User: The target is a YqcC-like domain-containing protein from Vibrio, possibly a single domain of it, and the binder is a nanobody.

Target: MSRTLQLHCVLQQLEAELRRCQLWQSQPPSAQALSSQEPFAIDTLAPHEWLQWVFMPRMLALIEAEAPLPRGFALTPYFEEVWKDTPSHQPLLVLVMDIDRVCA

Starting nanobody: EVQLVESGGGLVQPGGSLRLSCAASGFIFVISLMSWVRQAPGKGLEWIGTILPQGYTEYNPSLKSLVTISRDNSKNTLYLQMNSLRAEDTATYYCAANAFSGGSIFFGSEEYWGQGTTVTVSS

Predicted complex (target, then binder):
Amino acid sequence: MSRTLQLHCVLQQLEAELRRCQLWQSQPPSAQALSSQEPFAIDTLAPHEWLQWVFMPRMLALIEAEAPLPRGFALTPYFEEVWKDTPSHQPLLVLVMDIDRVCA
Amino acid sequence: EVQLVESGGGLVQPGGSLRLSCAASGFIFVISLMSWVRQAPGKGLEWIGTILPQGYTEYNPSLKSLVTISRDNSKNTLYLQMNSLRAEDTATYYCAANAFSGGSIFFGSEEYWGQGTTVTVSS
Repeated sequence: MSRTLQLHCVLQQLEAELRRCQLWQSQPPSAQALSSQEPFAIDTLAPHEWLQWVFMPRMLALIEAEAPLPRGFALTPYFEEVWKDTPSHQPLLVLVMDIDRVCA
Repeated sequence: EVQLVESGGGLVQPGGSLRLSCAASGFIFVISLMSWVRQAPGKGLEWIGTILPQGYTEYNPSLKSLVTISRDNSKNTLYLQMNSLRAEDTATYYCAANAFSGGSIFFGSEEYWGQGTTVTVSS
């Protein structure tokens, strides 16, 4: 299975898990919040908002355009820290780790 | 190199319509937030709206009924449709991008601006 297909599959699972955890939002954050120049938009977005509105749309747009996927990034350190005291988010962290592996 | 080139400006009569275009290159257009901003003579910058990669669009509430922003990812082009133009819509209209052009997608985007295209609404 290609890296692109593997990533698309993990992103579908991530959406499903965000919905199961009641973290999936129906309305986007403001354009100002989405224009943050800070890593992970840490100044304007919650971690799950960054996944839903920044990371996933960017990856899906690259997949749809058949553009090169970014490689060698690490989401896990950030999400491990912000969810360290939130056991209900552990399935999300597993999917974040899977993304890092697929894009290694 | 990043380039944003606006076009479609000119003279238009009150009540008229105009469509502006912004041709983009040198960055990954499909993942970028794209915006229109205008500056009337002697005034500050006024944000018109921003369109997300998937097509969600946020508008300045004061302009929402007068404008439509769209994008064509296959042509790397951003559009601004303006209707029912008034003299106060006379301005230079700028295309702007919050773009990812290199490095990690987890660092903040960089902001780029076009040279602008001038719209004059006059009898």

What is the site like?

Expert: It combines helical target residues, including L34, F55, R58 and L62, with loops such as S36 to F40. All structures and outcomes here are computed predictions, with no binding measurements behind them. Numbering runs sequentially along each chain, not by an antibody scheme. Each design is compared with the template, the best design so far.

User: What do E58→Y in CDR2 and F106→Q in CDR3 do to the starting nanobody?

Expert: They are predicted to impair binding. Binder E58 hydrogen-bonds to the backbone of target A31, while F106 nestles among target W50, F55, F73 and L75. The variant cannot be placed reliably. Polar glutamine probably suits that hydrophobic cluster poorly, but neither mutation is tested alone.

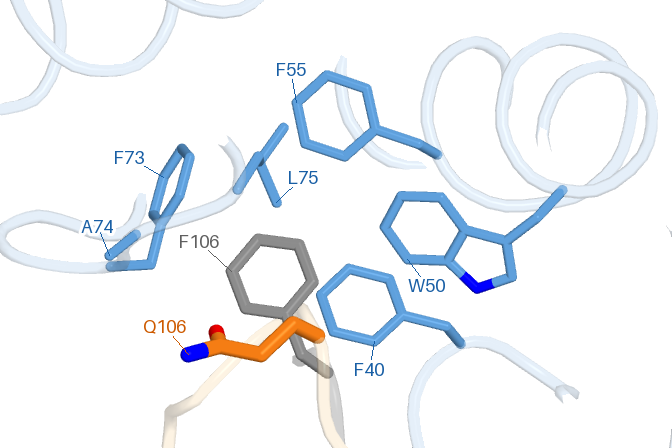
F106→Q, with the old side chain gray, the new one orange, and target residues including W50, F55 and F73 blue. Each close-up shows one of several predicted models, with close polar atoms joined by dashes; the description keeps to bonds found in a majority of the models.

User: And E58→S?

Expert: The prediction is essentially unchanged. Serine only grazes target A31 and loses the hydrogen bond, while binder N98 gains one to the backbone of target S35, perhaps compensating. The template keeps E58.

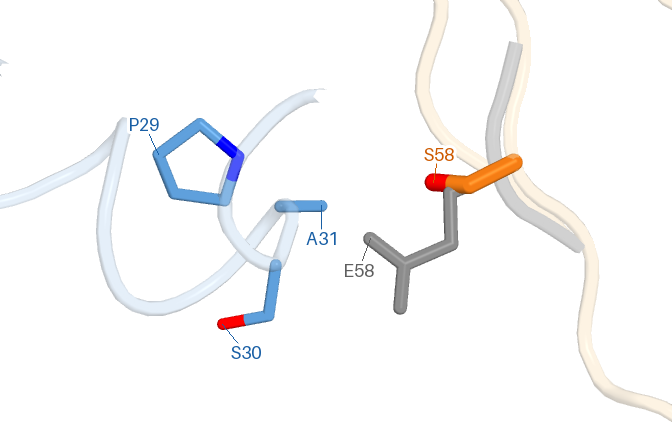
E58→S beside target P29, S30 and A31.

User: What about L52→F in CDR2 with I105→Q in CDR3?

Expert: This design comes out behind in the prediction. In the template, L52 rests on target L34, and I105 on target M59 and P70. Extra bulk or polarity could disturb these nonpolar contacts, though the new arrangement is too uncertain to tell.

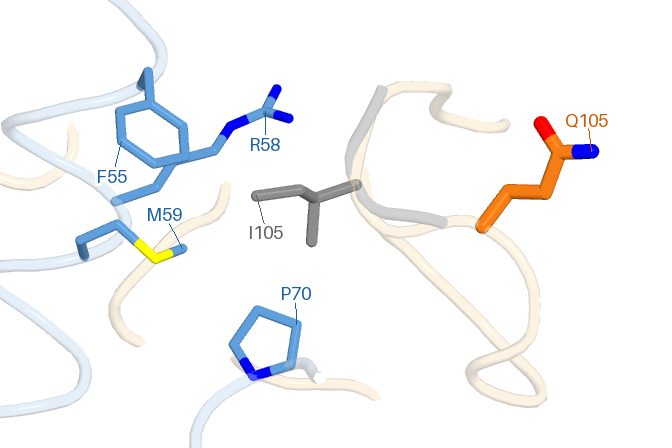
I105→Q, overlaid on the earlier design's pose, with target F55, R58, M59 and P70.

User: How do I28→L and L33→D in CDR1 fare?

Expert: The calculation disfavors them. Binder I28 hardly reaches target L62, whereas L33 lies against target L34. No dependable pose emerges, but a charge next to that leucine is a plausible cost.

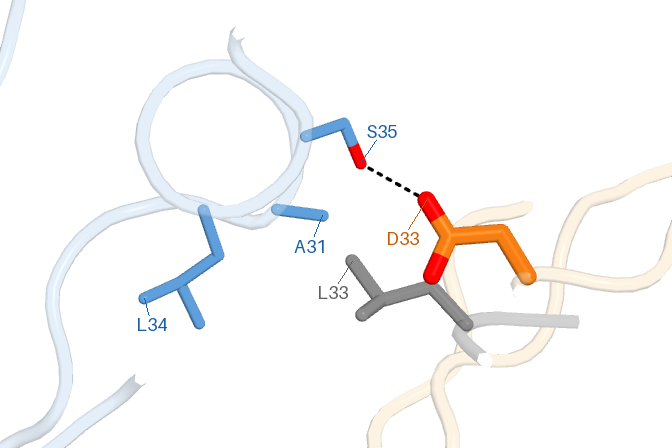
L33→D near target A31, L34 and S35.

User: What about F100→P and F107→G in CDR3?

Expert: They are predicted to boost binding greatly. F100 has no stable contact, but proline there meets target R58. Glycine gives up most of F107's contact with target P39, and binder S109 gains a backbone-to-backbone hydrogen bond with target S36. Shedding two large rings may let the loop settle better, though the credit cannot be divided. Both mutations enter the template.

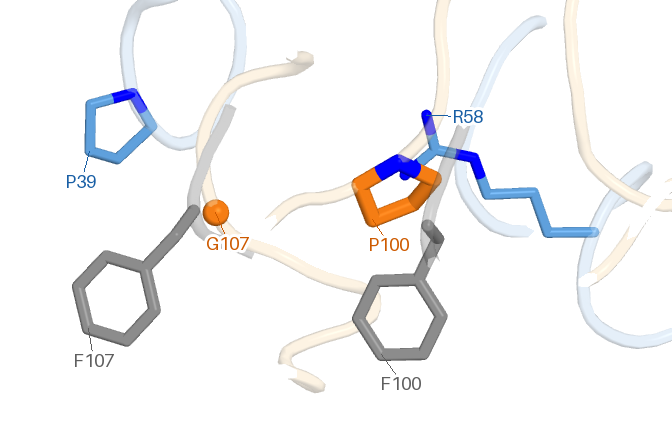
F100→P and F107→G with target P39 and R58.

User: And Y56→L in CDR2?

Expert: It comes out level in the prediction. The template's tyrosine leans on target P28, while leucine meets target W53 instead, apparently an even trade. Y56 stays.

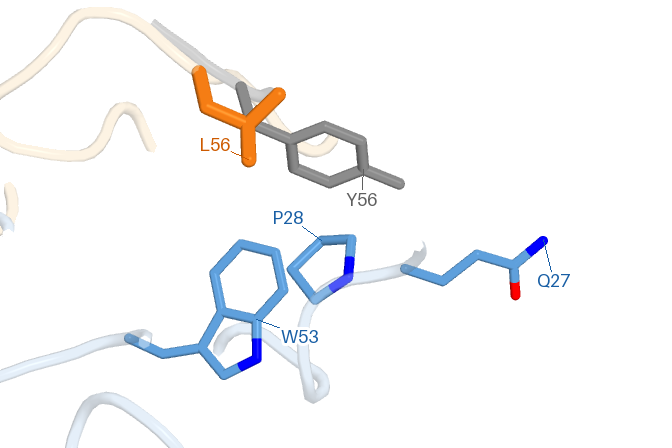
Y56→L with target Q27, P28 and W53.

User: What does I31→L in CDR1 do?

Expert: The design is predicted to bind much more weakly. Leucine touches target R58 and L62 just as isoleucine does, but neighboring binder V30 loses target A61. The two side chains differ only in branching, which suggests that exact shape here positions the loop.

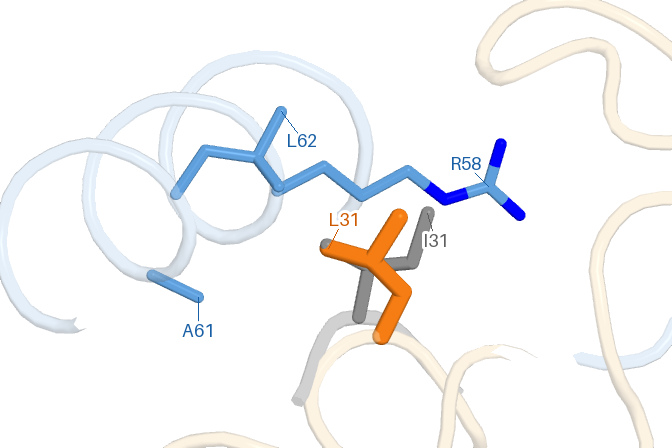
I31→L beside target R58, A61 and L62.

User: And I31→P?

Expert: It is strongly disfavored by the calculation. Proline keeps the contact with target R58 but loses L62. Its compact ring probably lacks the reach, and may also constrain the backbone awkwardly.

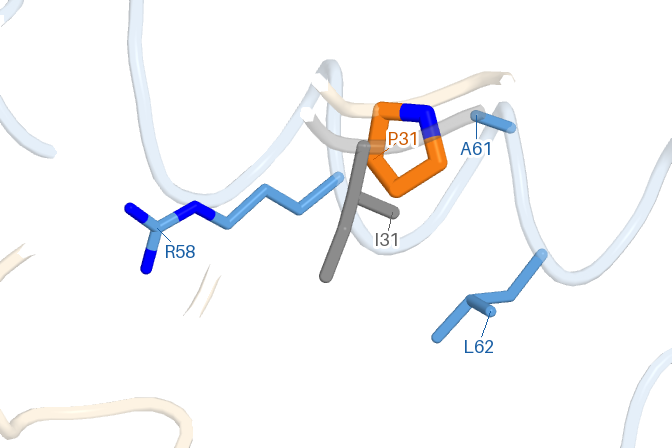
I31→P beside target R58, A61 and L62.

User: What about I31→H with Q54→S in CDR2?

Expert: The pair falls far behind in the prediction. Template I31 contacts target R58 and L62, and Q54 contacts target P57, but the variant has no trustworthy placement. This fits a need for isoleucine's shape, although shortening Q54 may contribute.

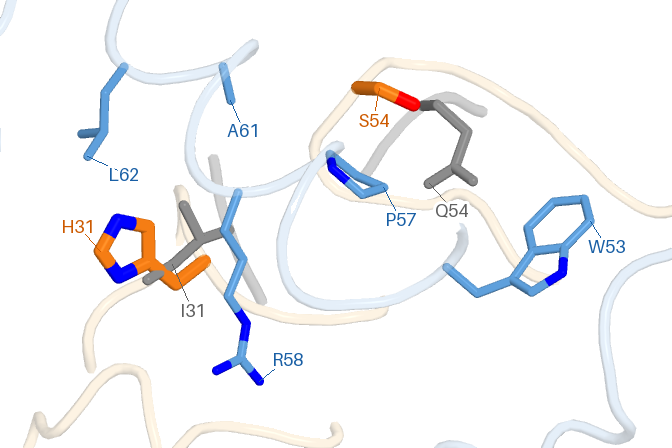
I31→H and Q54→S with target residues including P57, R58 and L62.

User: How about G108→M and S109→A in CDR3?

Expert: They are predicted to diminish binding. G108 skims target S36 through P39, while methionine brushes only Q37. Alanine rests on target Q37 without S109's backbone bond to S36, and binder L33 gains a contact with target S35. Since alanine has the same backbone groups as serine, the lost bond suggests a shifted loop.

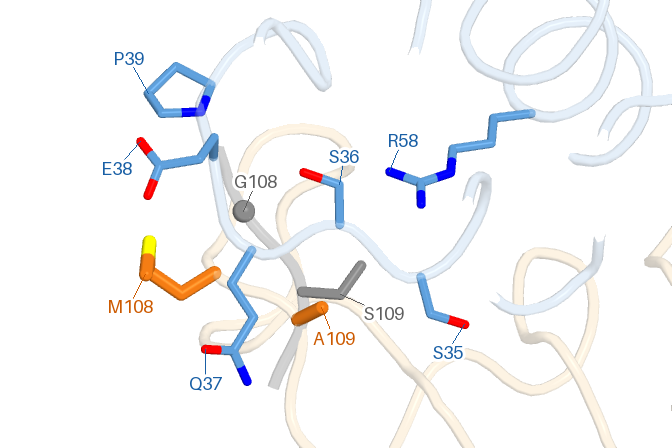
G108→M and S109→A with target S35 through P39 and R58.

User: And L33→E with G108→P?

Expert: Predicted binding is sharply impaired. L33's contact with target L34 and G108's light touch on the target loop give way to an unresolved pose. Both designs with an acid at binder position 33 fare poorly, as do both replacing G108, but each carries a second mutation, so the cause stays open.

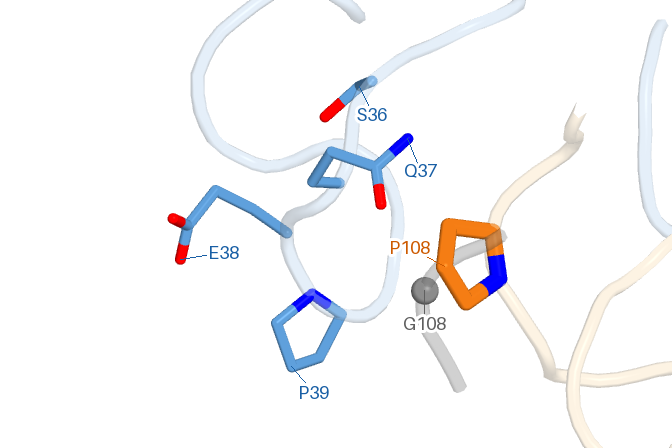
G108→P alongside target S36, Q37, E38 and P39.

User: What does E58→W do?

Expert: It comes out behind in the prediction. Tryptophan spreads over target P28, A31 and L34, losing glutamate's contact with S30 and hydrogen bond to A31. Serine loses that bond without penalty, so bulk is the likelier problem.

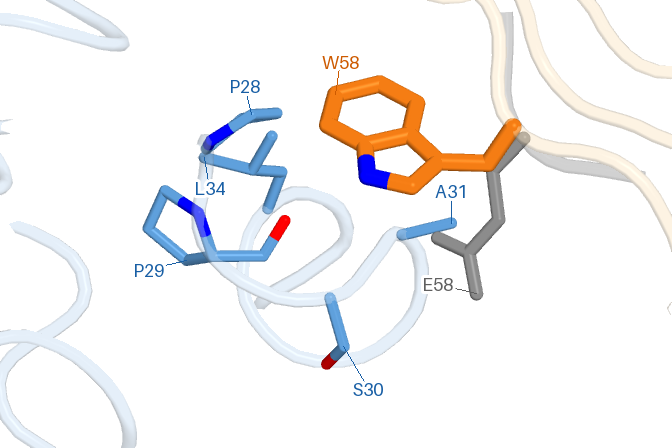
E58→W with target residues including P28, A31 and L34.

User: And E111→D in CDR3?

Expert: This mutation is predicted to improve binding. Glutamate has no lasting partner, whereas aspartate hydrogen-bonds to target Q37. Binder N98 gains a bond to the backbone of target S35, and S109's backbone bond moves from target S36 to Q37. The shorter side chain may hold the same charge in a more useful place. D111 joins the template.

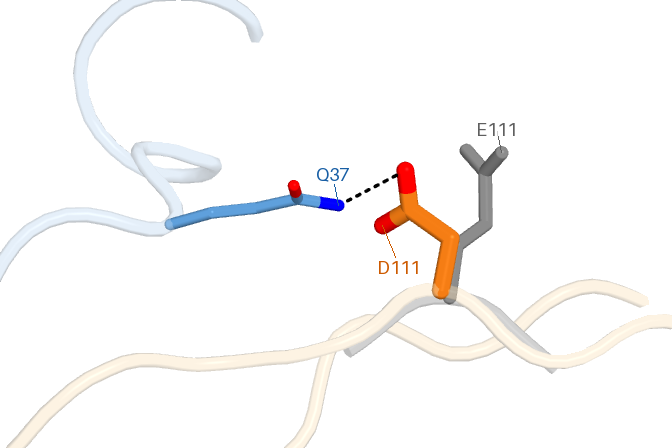
E111→D with target Q37.

User: What about N98→Q in CDR3?

Expert: The calculation disfavors it heavily. Glutamine still touches target S35 but loses asparagine's hydrogen bond, and binder S109 loses its bond to target Q37. One extra methylene probably pushes the amide out of position and disturbs the loop.

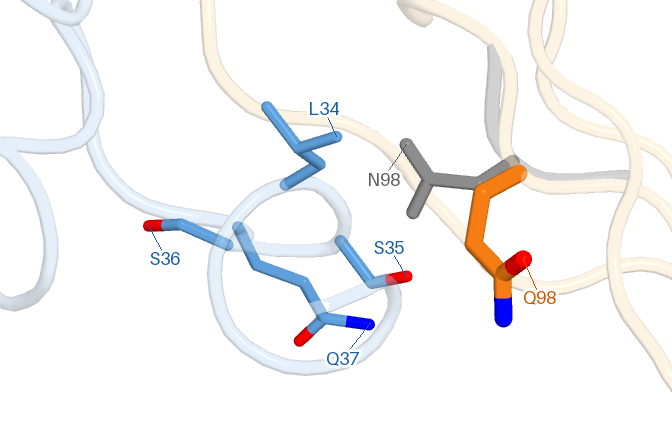
N98→Q near target L34, S35, S36 and Q37.

User: And N98→L?

Expert: It is predicted to bind more weakly. Leucine touches target S35, but its side chain cannot hydrogen-bond, and binder D111 loses its bond to target Q37. New contacts, from binder I31's backbone to target R58 and from binder E58 to target A31, do not make up the difference. Being closer to asparagine in shape may explain why leucine costs less than glutamine.

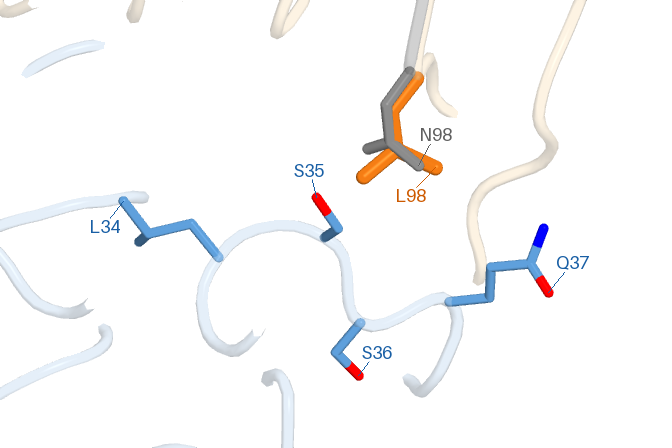
N98→L near target L34, S35, S36 and Q37.

User: How does I31→L fare alongside T50→V in CDR2?

Expert: It lands far behind in the prediction. The template has I31 against target R58 and L62 and T50 against target A31, while the variant's placement is uncertain. I31→L alone is very costly in the earlier template, so it may suffice to explain this.

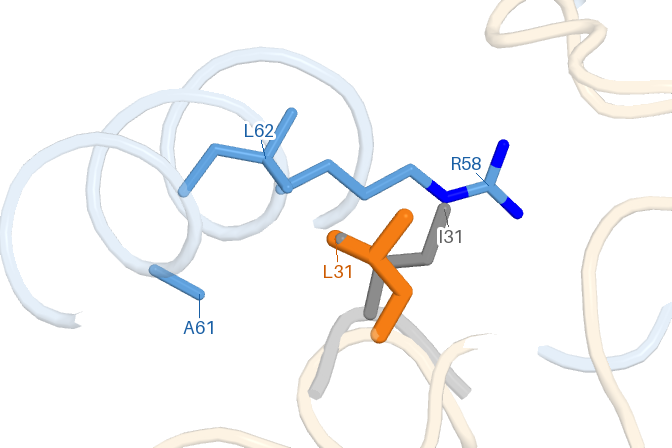
I31→L with target R58, A61 and L62.

User: What about E110→Y in CDR3?

Expert: It is predicted to diminish binding. Glutamate only grazes target Q37, and tyrosine finds no consistent partner. These contacts do not explain the decline.

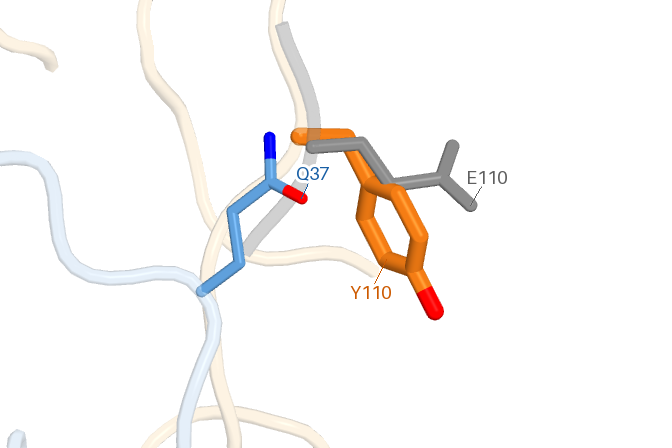
E110→Y with target Q37.

User: And P53→I in CDR2?

Expert: The calculation favors it. Proline makes no persistent contact, while isoleucine lies against target P57 and R58, plausibly covering the ring and the nonpolar stretch of the arginine. Binder L52 gains target P28, and F106 recovers a backbone bond with target F40 seen in the starting design, although S109 loses its bond to target Q37. The template takes I53.

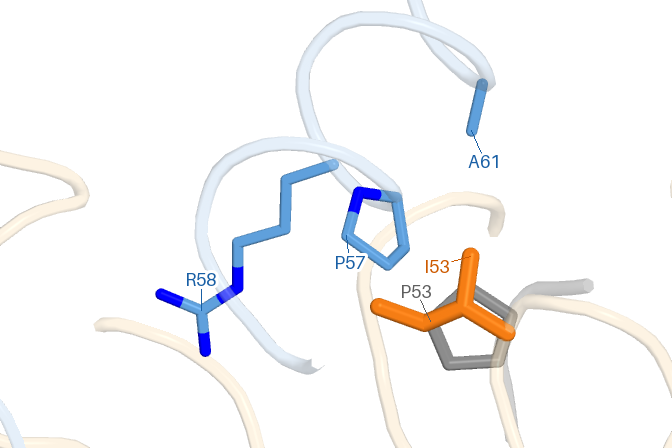
P53→I with target P57, R58 and A61.

User: Which design is best overall?

Expert: The one carrying P53→I, F100→P, F107→G and E111→D. It is predicted to bind much more tightly than the start, with a confidently modelled interface.

Final nanobody: EVQLVESGGGLVQPGGSLRLSCAASGFIFVISLMSWVRQAPGKGLEWIGTILIQGYTEYNPSLKSLVTISRDNSKNTLYLQMNSLRAEDTATYYCAANAPSGGSIFGGSEDYWGQGTTVTVSS

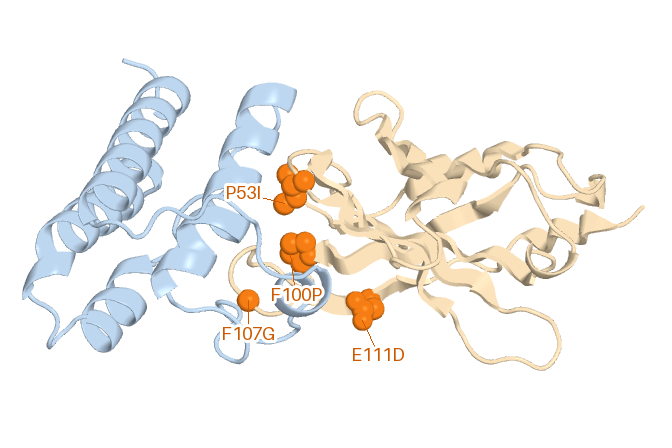
The final complex, with the target pale blue, the binder pale orange and the side chains that differ from the start as orange spheres.

User: What does this target want from a binder?

Expert: The predictions favor closely fitted nonpolar side chains against target P57, R58 and L62: isoleucine at binder positions 31 and 53, and proline at 100, which is tested only together with glycine at 107. Binder I105 and F106 cover the hydrophobic patch around target F55 and M59, and binder L33 and L52 cover target L34, though the evidence for keeping these four comes from paired mutations.

Along target S35 to Q37, the predictions favor short hydrogen-bonding side chains, namely binder N98 and D111. They tolerate leucine at binder position 56 and serine at 58. They argue against replacing I31 or N98, even with close relatives, and against tryptophan at 58 or tyrosine at 110. Less certainly, they also disfavor an acid at 33 and giving up glycine at 108.